Side-chain swaps in a nanobody designed against SdhE

The target is the FAD assembly factor SdhE from Alphaproteobacteria, possibly a single domain of it: MGNSKEKKIKKLIFRSMHRGTKEMDIILGNFANKYLHNFSDDELNEFATILEIPDDILFNWYMKKSNIPEIYKTKILKLIMNFKVAS

The starting binder is a 117-residue nanobody (VHH): QVQLAESGGGLVQPGGSLRLSCSASGGDFDLRAAGWYRQAPGKQRELVASIFGLRNPKTNYADSVKGRFTISRDNVEKRVYLEMNNLKPEDTAVYYCNAYIRGVNYWGQGTQVTVSS

Predicted structure:
């Protein structure tokens, strides 16, 4: 644990909120704020990898406009895709 | 047009090793999402190993190959590899390279791996 995990979480929250599209900033920003502090290091690394995916692809998956390829199907991505933003 | 080509298959004895290579060509793209599938006679094609992400790569493996197979990637040369160690007869299959590029799945033609005494 320790300081490096908390710094990683803060960086990931920042990246989640500053992606450049309003929809994905809201979805990923709210997700990160809700979940990342409870993630293991492995789950944080998986989340970091998911943030590399372009917003148009992520949003099409989130809106169910296209199927998620098997090689992207992970526990954390599934959690993101089923995440509902309150409001 | 994007093309994937596998190589490195062959006949090996149980306990042996092979290294499969997949070469991607035909455009300006990266291999941020790629993997290896296999299909044995009479069975459905199954995911063996996958890698996605450029800076923070995430790998996944089928339970039957964990600890024996290693996927890796060279993004500069646009190649994906599968190092297969401690091969067993049940690993016998045609192995296919797969890449997901700009929303489209691409497949190679496959390379035969046969594990037999």
């Amino acid at each position: 644990m320790g300081n490096s995990k908390e710094k990683k979480i803060k960086k990931l929250i920042f990246r989640s909120m500053h992606r450049g599209t309003k929809e994905m900033d809201i979805i990923l920003g709210n997700f990160a704020n809700k979940y990342l502090h409870n993630f293991s290091d492995d789950e944080l690394n998986e989340f970091a990898t998911i943030l590399e995916i372009p917003d148009d692809i992520l949003f099409n998956w989130y809106m169910k406009k296209s199927n998620i390829p098997e090689i992207y199907k992970t526990k954390i991505l599934k959690l993101i895709m089923n995440f509902k933003v309150a409001s | 047009q994007v093309q994937l080509a596998e190589s490195g298959g062959g006949l090996v004895q149980p306990g042996g090793s092979l290294r499969l290579s997949c070469s991607a060509s035909g455009g300006d793209f990266d291999l941020r999402a790629a993997g290896w599938y296999r299909q044995a006679p009479g069975k459905q094609r199954e995911l063996v190993a996958s890698i996605f992400g450029l800076r923070n790569p995430k790998t996944n493996y089928a339970d039957s190959v964990k600890g024996r197979f290693t996927i890796s990637r060279d993004n500069v040369e646009k190649r994906v590899y599968l190092e297969m160690n401690n091969l067993k007869p049940e690993d016998t299959a045609v192995y296919y390279c797969n890449a997901y590029i700009r929303g489209v799945n691409y497949w190679g033609q496959g390379t035969q791996v046969t594990v037999s005494s």

The site on the target comprises the helical residues R15, N45, E46, A48, T49, E52, I57, W61, E70, I71 and Y72, together with P54, N67, P69 and T74 in loops. Residues are numbered sequentially along each chain, not by an antibody scheme. All structures and outcomes described here are computational predictions about the interface, and none is measured. Each trial alters the running best, initially the starting design, which cannot be placed reliably on the target.

Trial 1. The binder receives L54I/Y100R, in CDR2 and CDR3 respectively. Without a reliable starting pose, neither old residue has known contacts. The variant is predicted to be looser than the running best and is set aside. It also lacks a dependable placement, so contacts cannot explain the decline or assign it to either swap.

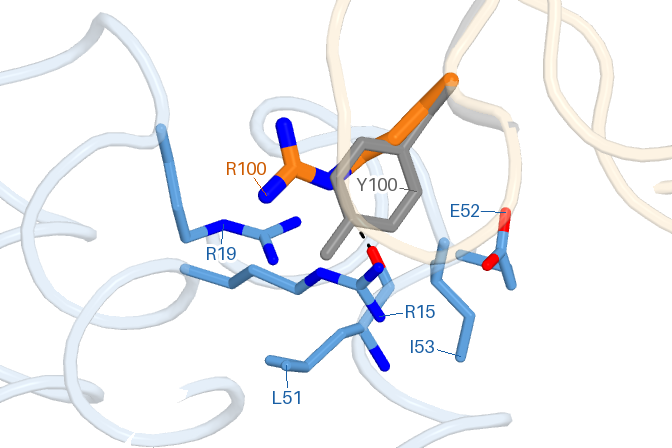
Y100R near target R15, R19 and E52, with the old binder laid onto the new pose; the old side chain is gray, the new one orange and the target's residues blue. Each close-up shows one of several predicted models, with close polar atoms joined by dashes; a bond that most other predictions lack is treated as absent in the text.

Trial 2. F52L replaces an aromatic ring in the binder's CDR2, again with no established contacts, by a smaller aliphatic side chain. In the model this makes the binder far stickier toward the target, and the variant becomes the running best. A defined pose appears, with L52 lying against target I71 and Y72. Leucine plausibly fits beside this hydrophobic pair where the broad, rigid ring does not.

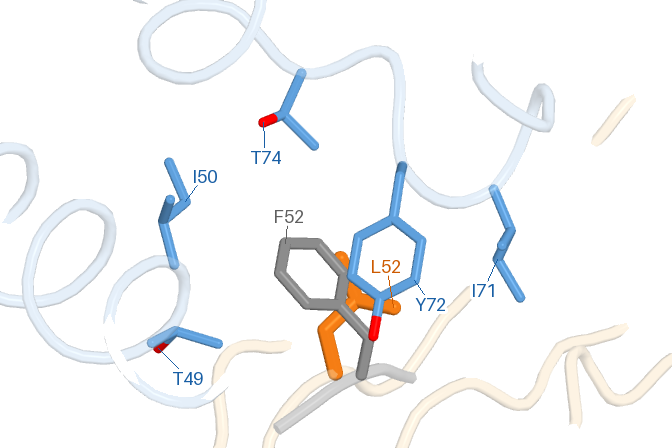
F52L with target T49, I71, Y72 and T74.

Trial 3. R32Y changes a binder CDR1 residue that hydrogen-bonds to the backbone of target E52. Versus the running best, the variant is predicted to bind far worse, and R32 stays. The pose is no longer well defined. Tyrosine probably cannot reproduce the reach and hydrogen-bonding geometry of arginine, and it gives up a positive charge near an acidic residue.

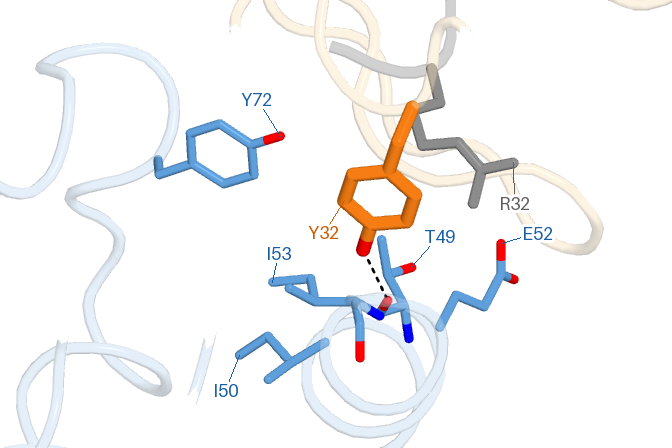
R32Y with target T49, E52, I53 and Y72.

Trial 4. L54H/N56K alters the binder's CDR2. L54 hydrogen-bonds through its backbone to target E52, while N56 rests against A48 and makes backbone hydrogen bonds to T49 and E52. After these swaps the binder is expected to bind much more loosely, and both are discarded. No trustworthy pose remains. Either new side chain could disturb the loop shape that presents these bonds, and their effects cannot be separated.

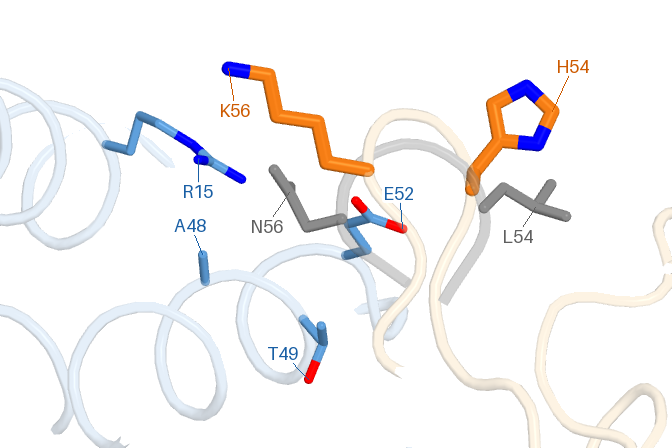
L54H/N56K with target R15, A48, T49 and E52.

Trial 5. L52Q puts an amide in place of the binder leucine that contacts target I71 and Y72. The variant is computed to underperform the running best by a wide margin and is dropped. Its placement becomes uncertain. Glutamine is close to leucine in size, which suggests that the cost lies in burying a polar group against a largely nonpolar surface.

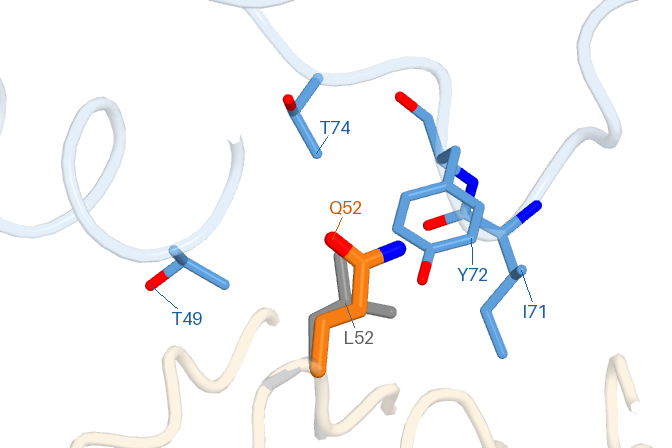
L52Q laid onto the earlier pose, with target T49, I71, Y72 and T74.

Trial 6. Y100P replaces the binder's CDR3 tyrosine, which lies against target W61, P69 and Y72. The result is predicted to be much looser than the running best, so the tyrosine is retained. The complex loses its defined arrangement. Proline offers little surface to these three ring-bearing residues and also constrains the backbone, and either effect may contribute.

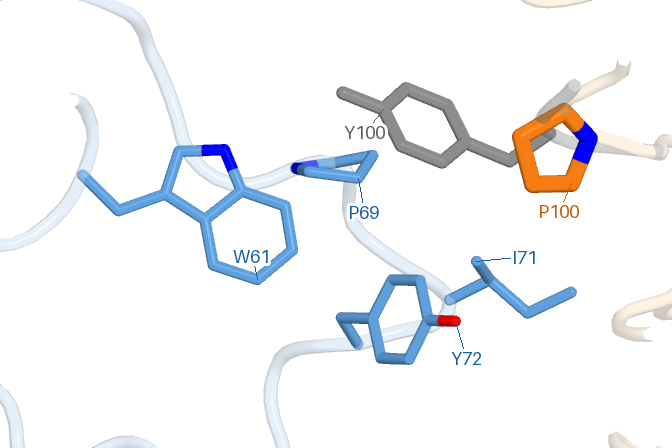
Y100P laid onto the earlier pose, with target W61, P69, I71 and Y72.

Trial 7. L52K/Y100H changes both the binder's contact with target I71 and Y72 and its contact with W61, P69 and Y72. Together the swaps leave the modelled binder far less sticky, and neither is kept. The variant has no settled position on the target. Lysine brings charge to a hydrophobic surface and histidine is a smaller, more polar ring, so either could be responsible.

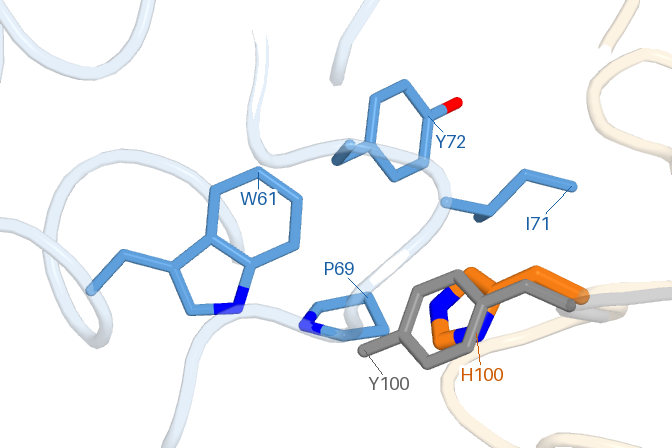
Y100H laid onto the earlier pose, with target W61, P69, I71 and Y72.

Trial 8. R32K/Y100N alters the binder arginine bonded to the backbone of target E52 and the tyrosine against W61, P69 and Y72. Compared with the running best, predicted binding is far worse, and the pair is rejected. The pose again becomes unreliable. Lysine preserves charge but lacks the guanidinium group, while asparagine gives up the aromatic surface; the trial does not show which matters more.

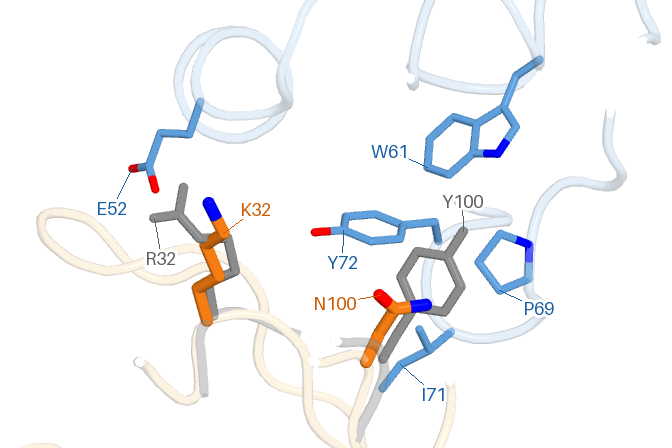
R32K/Y100N laid onto the earlier pose, with target E52, W61, P69, I71 and Y72.

Trial 9. R55I/P57V falls in the binder's CDR2, where R55 hydrogen-bonds through its backbone to target E52 and P57 only grazes T49. After these swaps the binder is predicted to bind more tightly, and both enter the running best. I55 preserves the bond to E52, and V57 adds a backbone hydrogen bond to target N45. Replacing proline frees a backbone NH and relaxes the loop, which may allow the new bond, although neither swap can be credited alone.

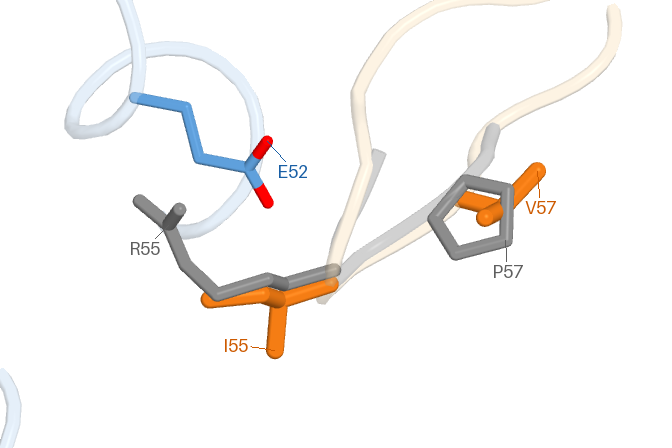
R55I/P57V with target E52.

Trial 10. L54G removes the side chain from a binder residue whose backbone bonds to target E52. The variant is expected to fall far short of the running best, and leucine remains. G54 still makes the same hydrogen bond, so the contacts do not explain the loss. One possibility is that glycine leaves the loop too flexible.

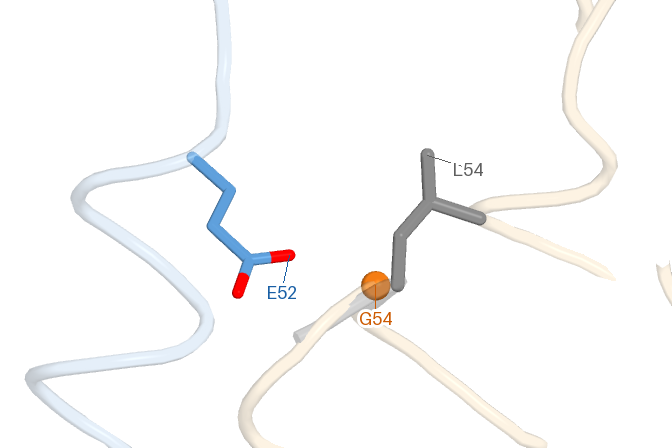
L54G with target E52.

Trial 11. L52F restores the binder's original phenylalanine where leucine meets target I71 and Y72. This variant is computed to be far looser than the running best and is not adopted. The defined pose disappears even with I55 and V57 present. This mirrors trial 2 and supports the inference that the position tolerates an aromatic ring poorly, hydrophobic though it is.

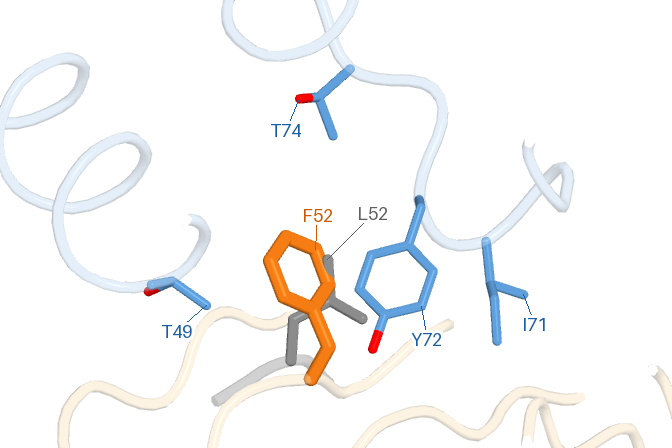
L52F with target T49, I71, Y72 and T74.

Trial 12. Y100R, now made alone, replaces the binder ring that contacts target W61, P69 and Y72. The swap renders the binder much less sticky in the prediction and is abandoned. No reliable placement is found. Although arginine can stack against aromatic rings, its flexible, charged side chain appears to be a poor substitute for tyrosine here.

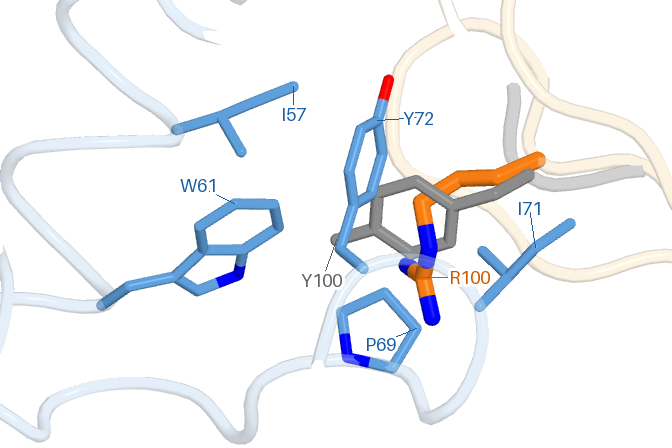
Y100R laid onto the earlier pose, with target I57, W61, P69, I71 and Y72.

Trial 13. S50D introduces a carboxylate at a binder CDR2 position that sits against target I71. Relative to the running best, the variant is modelled to bind far worse, so serine stays. The pose becomes indeterminate. Aspartate is costly to strip of water and isoleucine offers it no polar partner; the nearby target E70 may add repulsion.

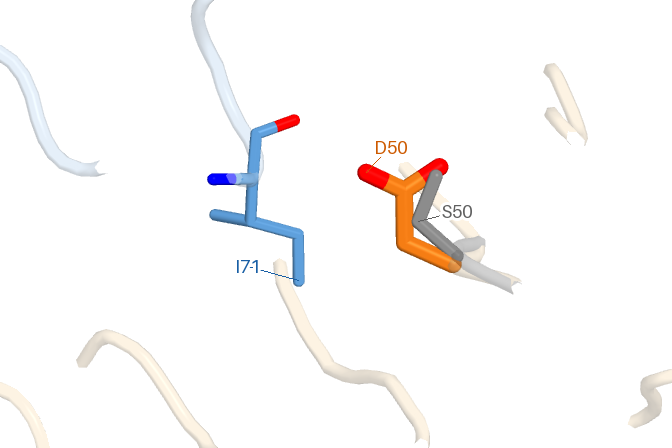
S50D laid onto the earlier pose, with target I71.

Trial 14. A34I enlarges a binder CDR1 residue in marginal contact with target I71. With this swap the binder is predicted to bind more loosely, and alanine is kept. I34 still only brushes I71. Elsewhere, binder R32 gains a salt bridge with target E52, while binder N56 loses its backbone hydrogen bond to T49. The added bulk seems to shift the interface without improving packing, and the salt bridge does not compensate.

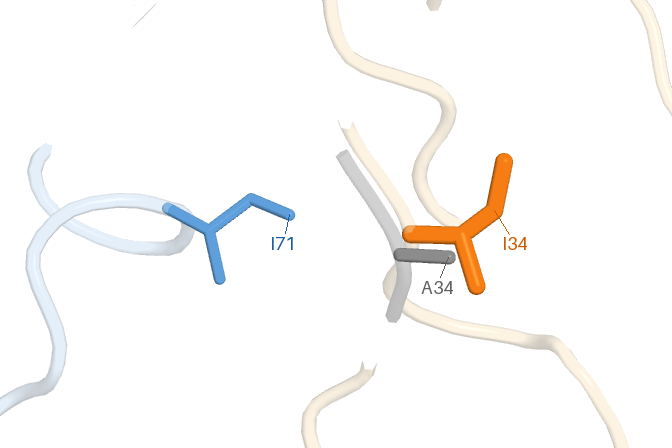
A34I with target I71.

Trial 15. G53T adds a branched side chain to the binder's CDR2, where glycine lightly touches target T49 and E52. The variant is predicted to underperform the running best severely and is discarded. It has no dependable pose. There may be no room for a side chain so near the target, or the loop may need backbone angles that threonine adopts poorly.

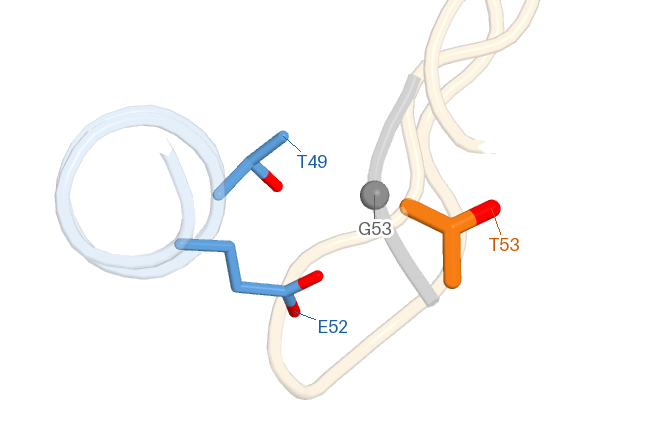
G53T laid onto the earlier pose, with target T49 and E52.

Trial 16. Y100L sets an aliphatic residue in place of the binder tyrosine against target W61, P69 and Y72. The variant is expected to be far looser than the running best, and Y100 remains. The placement is once more uncertain. Taken with the proline and arginine variants, this suggests that the patch needs more than hydrophobicity: tyrosine's flat ring, its hydroxyl, or both.

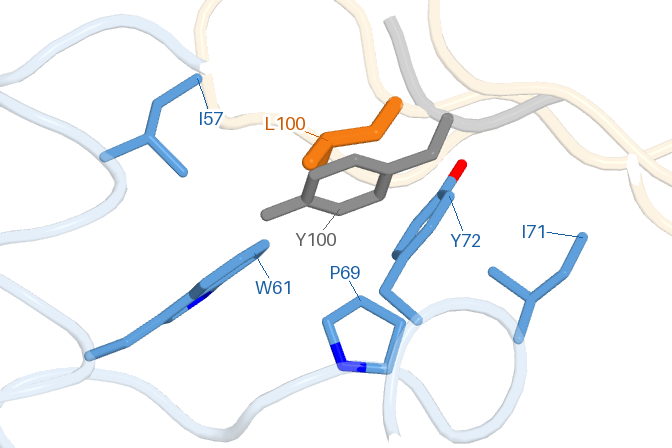
Y100L with target I57, W61, P69, I71 and Y72.

Trial 17. L52T/V57P changes the binder leucine against target I71 and Y72 and the valine whose backbone bonds to N45. The pair makes the modelled binder less sticky and is not carried forward. T52 touches Y72 but not I71, and P57 has no persistent target contact. Binder N56 and Y100 gain hydrogen bonds to target E52 and W61, respectively. These apparently fail to offset a more polar residue at 52, the return of proline, or both.

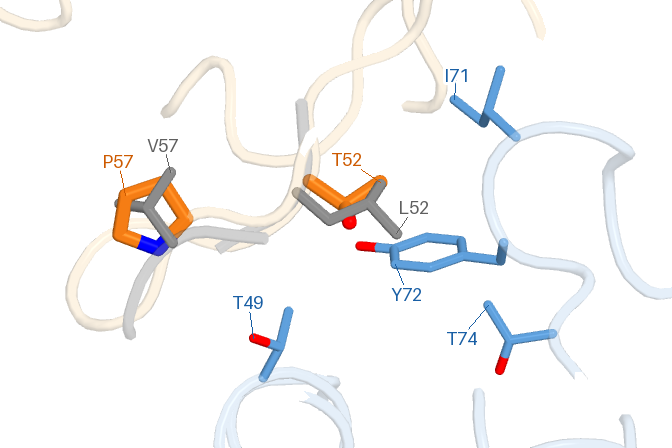
L52T/V57P with target T49, I71, Y72 and T74.

Trial 18. L52V shortens the binder side chain that meets target I71 and Y72. Versus the running best, the variant is predicted to bind about equally well, and leucine is retained. V52 contacts only Y72, and binder V57 loses its bond to N45. In exchange, binder N56 settles against target T49 and Y100 hydrogen-bonds to W61. A smaller aliphatic residue thus seems tolerable, perhaps because these adjustments balance the losses.

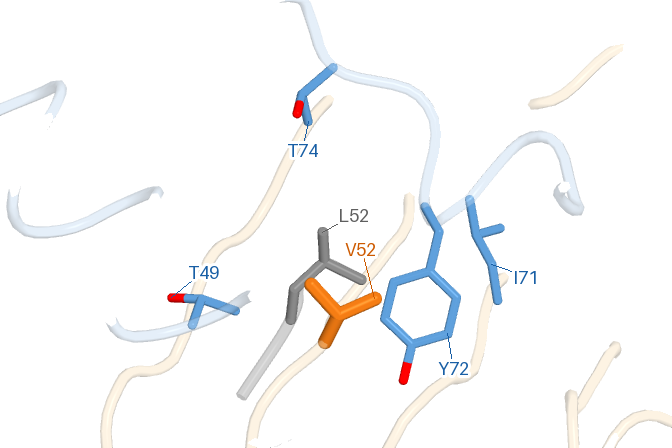
L52V with target T49, I71, Y72 and T74.

Trial 19. K58M replaces a binder CDR2 lysine that rests against target T49. After the swap the binder is expected to bind more tightly, and the variant becomes the running best. M58 keeps the T49 contact and also reaches target E46 and T74. Methionine has a similar length without the charge, so it can probably lie along the nonpolar parts of these residues at a lower desolvation cost.

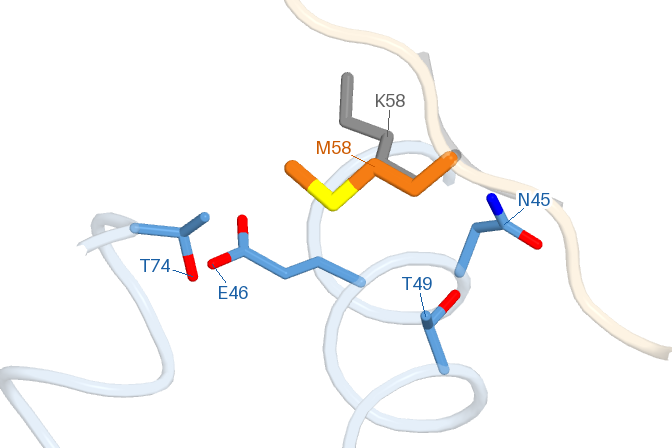
K58M with target N45, E46, T49 and T74.

The best design overall carries F52L/R55I/P57V/K58M. It has a confidently modelled interface and is predicted to bind far better than the starting design. Its sequence is: QVQLAESGGGLVQPGGSLRLSCSASGGDFDLRAAGWYRQAPGKQRELVASILGLINVMTNYADSVKGRFTISRDNVEKRVYLEMNNLKPEDTAVYYCNAYIRGVNYWGQGTQVTVSS

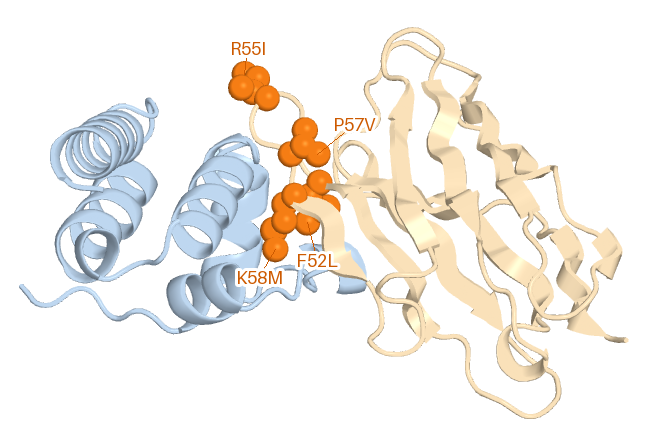
The whole final complex, with the target pale blue, the binder pale orange and side chains that differ from the start as orange spheres.

The predictions favor a binder that covers two regions of SdhE. The first is the hydrophobic patch of target W61, P69, I71 and Y72. Here they favor tyrosine at binder position 100 and a compact aliphatic residue at 52, either leucine or valine, with the small residues A34 and S50 beside target I71. Binder A33 also contacts target Y72, and the framework residues Y37 and L47 help enclose I71, although none of these three is varied.

The second region is the helical stretch from target N45 to E52, held largely by backbone hydrogen bonds from binder residues 54 to 57 and by R32. The favored design keeps R32, G53, L54 and N56, pairs I55 with V57, and places an uncharged methionine at 58 against target E46, T49 and T74.

The predictions argue against phenylalanine or polar residues at binder position 52; proline, arginine or leucine at 100; a carboxylate at 50; added bulk at 34 or 53; tyrosine at 32; and glycine at 54. Proline at 57 also looks unfavorable, though it is only ever changed alongside another swap. An extra hydrogen bond or salt bridge does not by itself improve predicted binding when the fit around it is disturbed.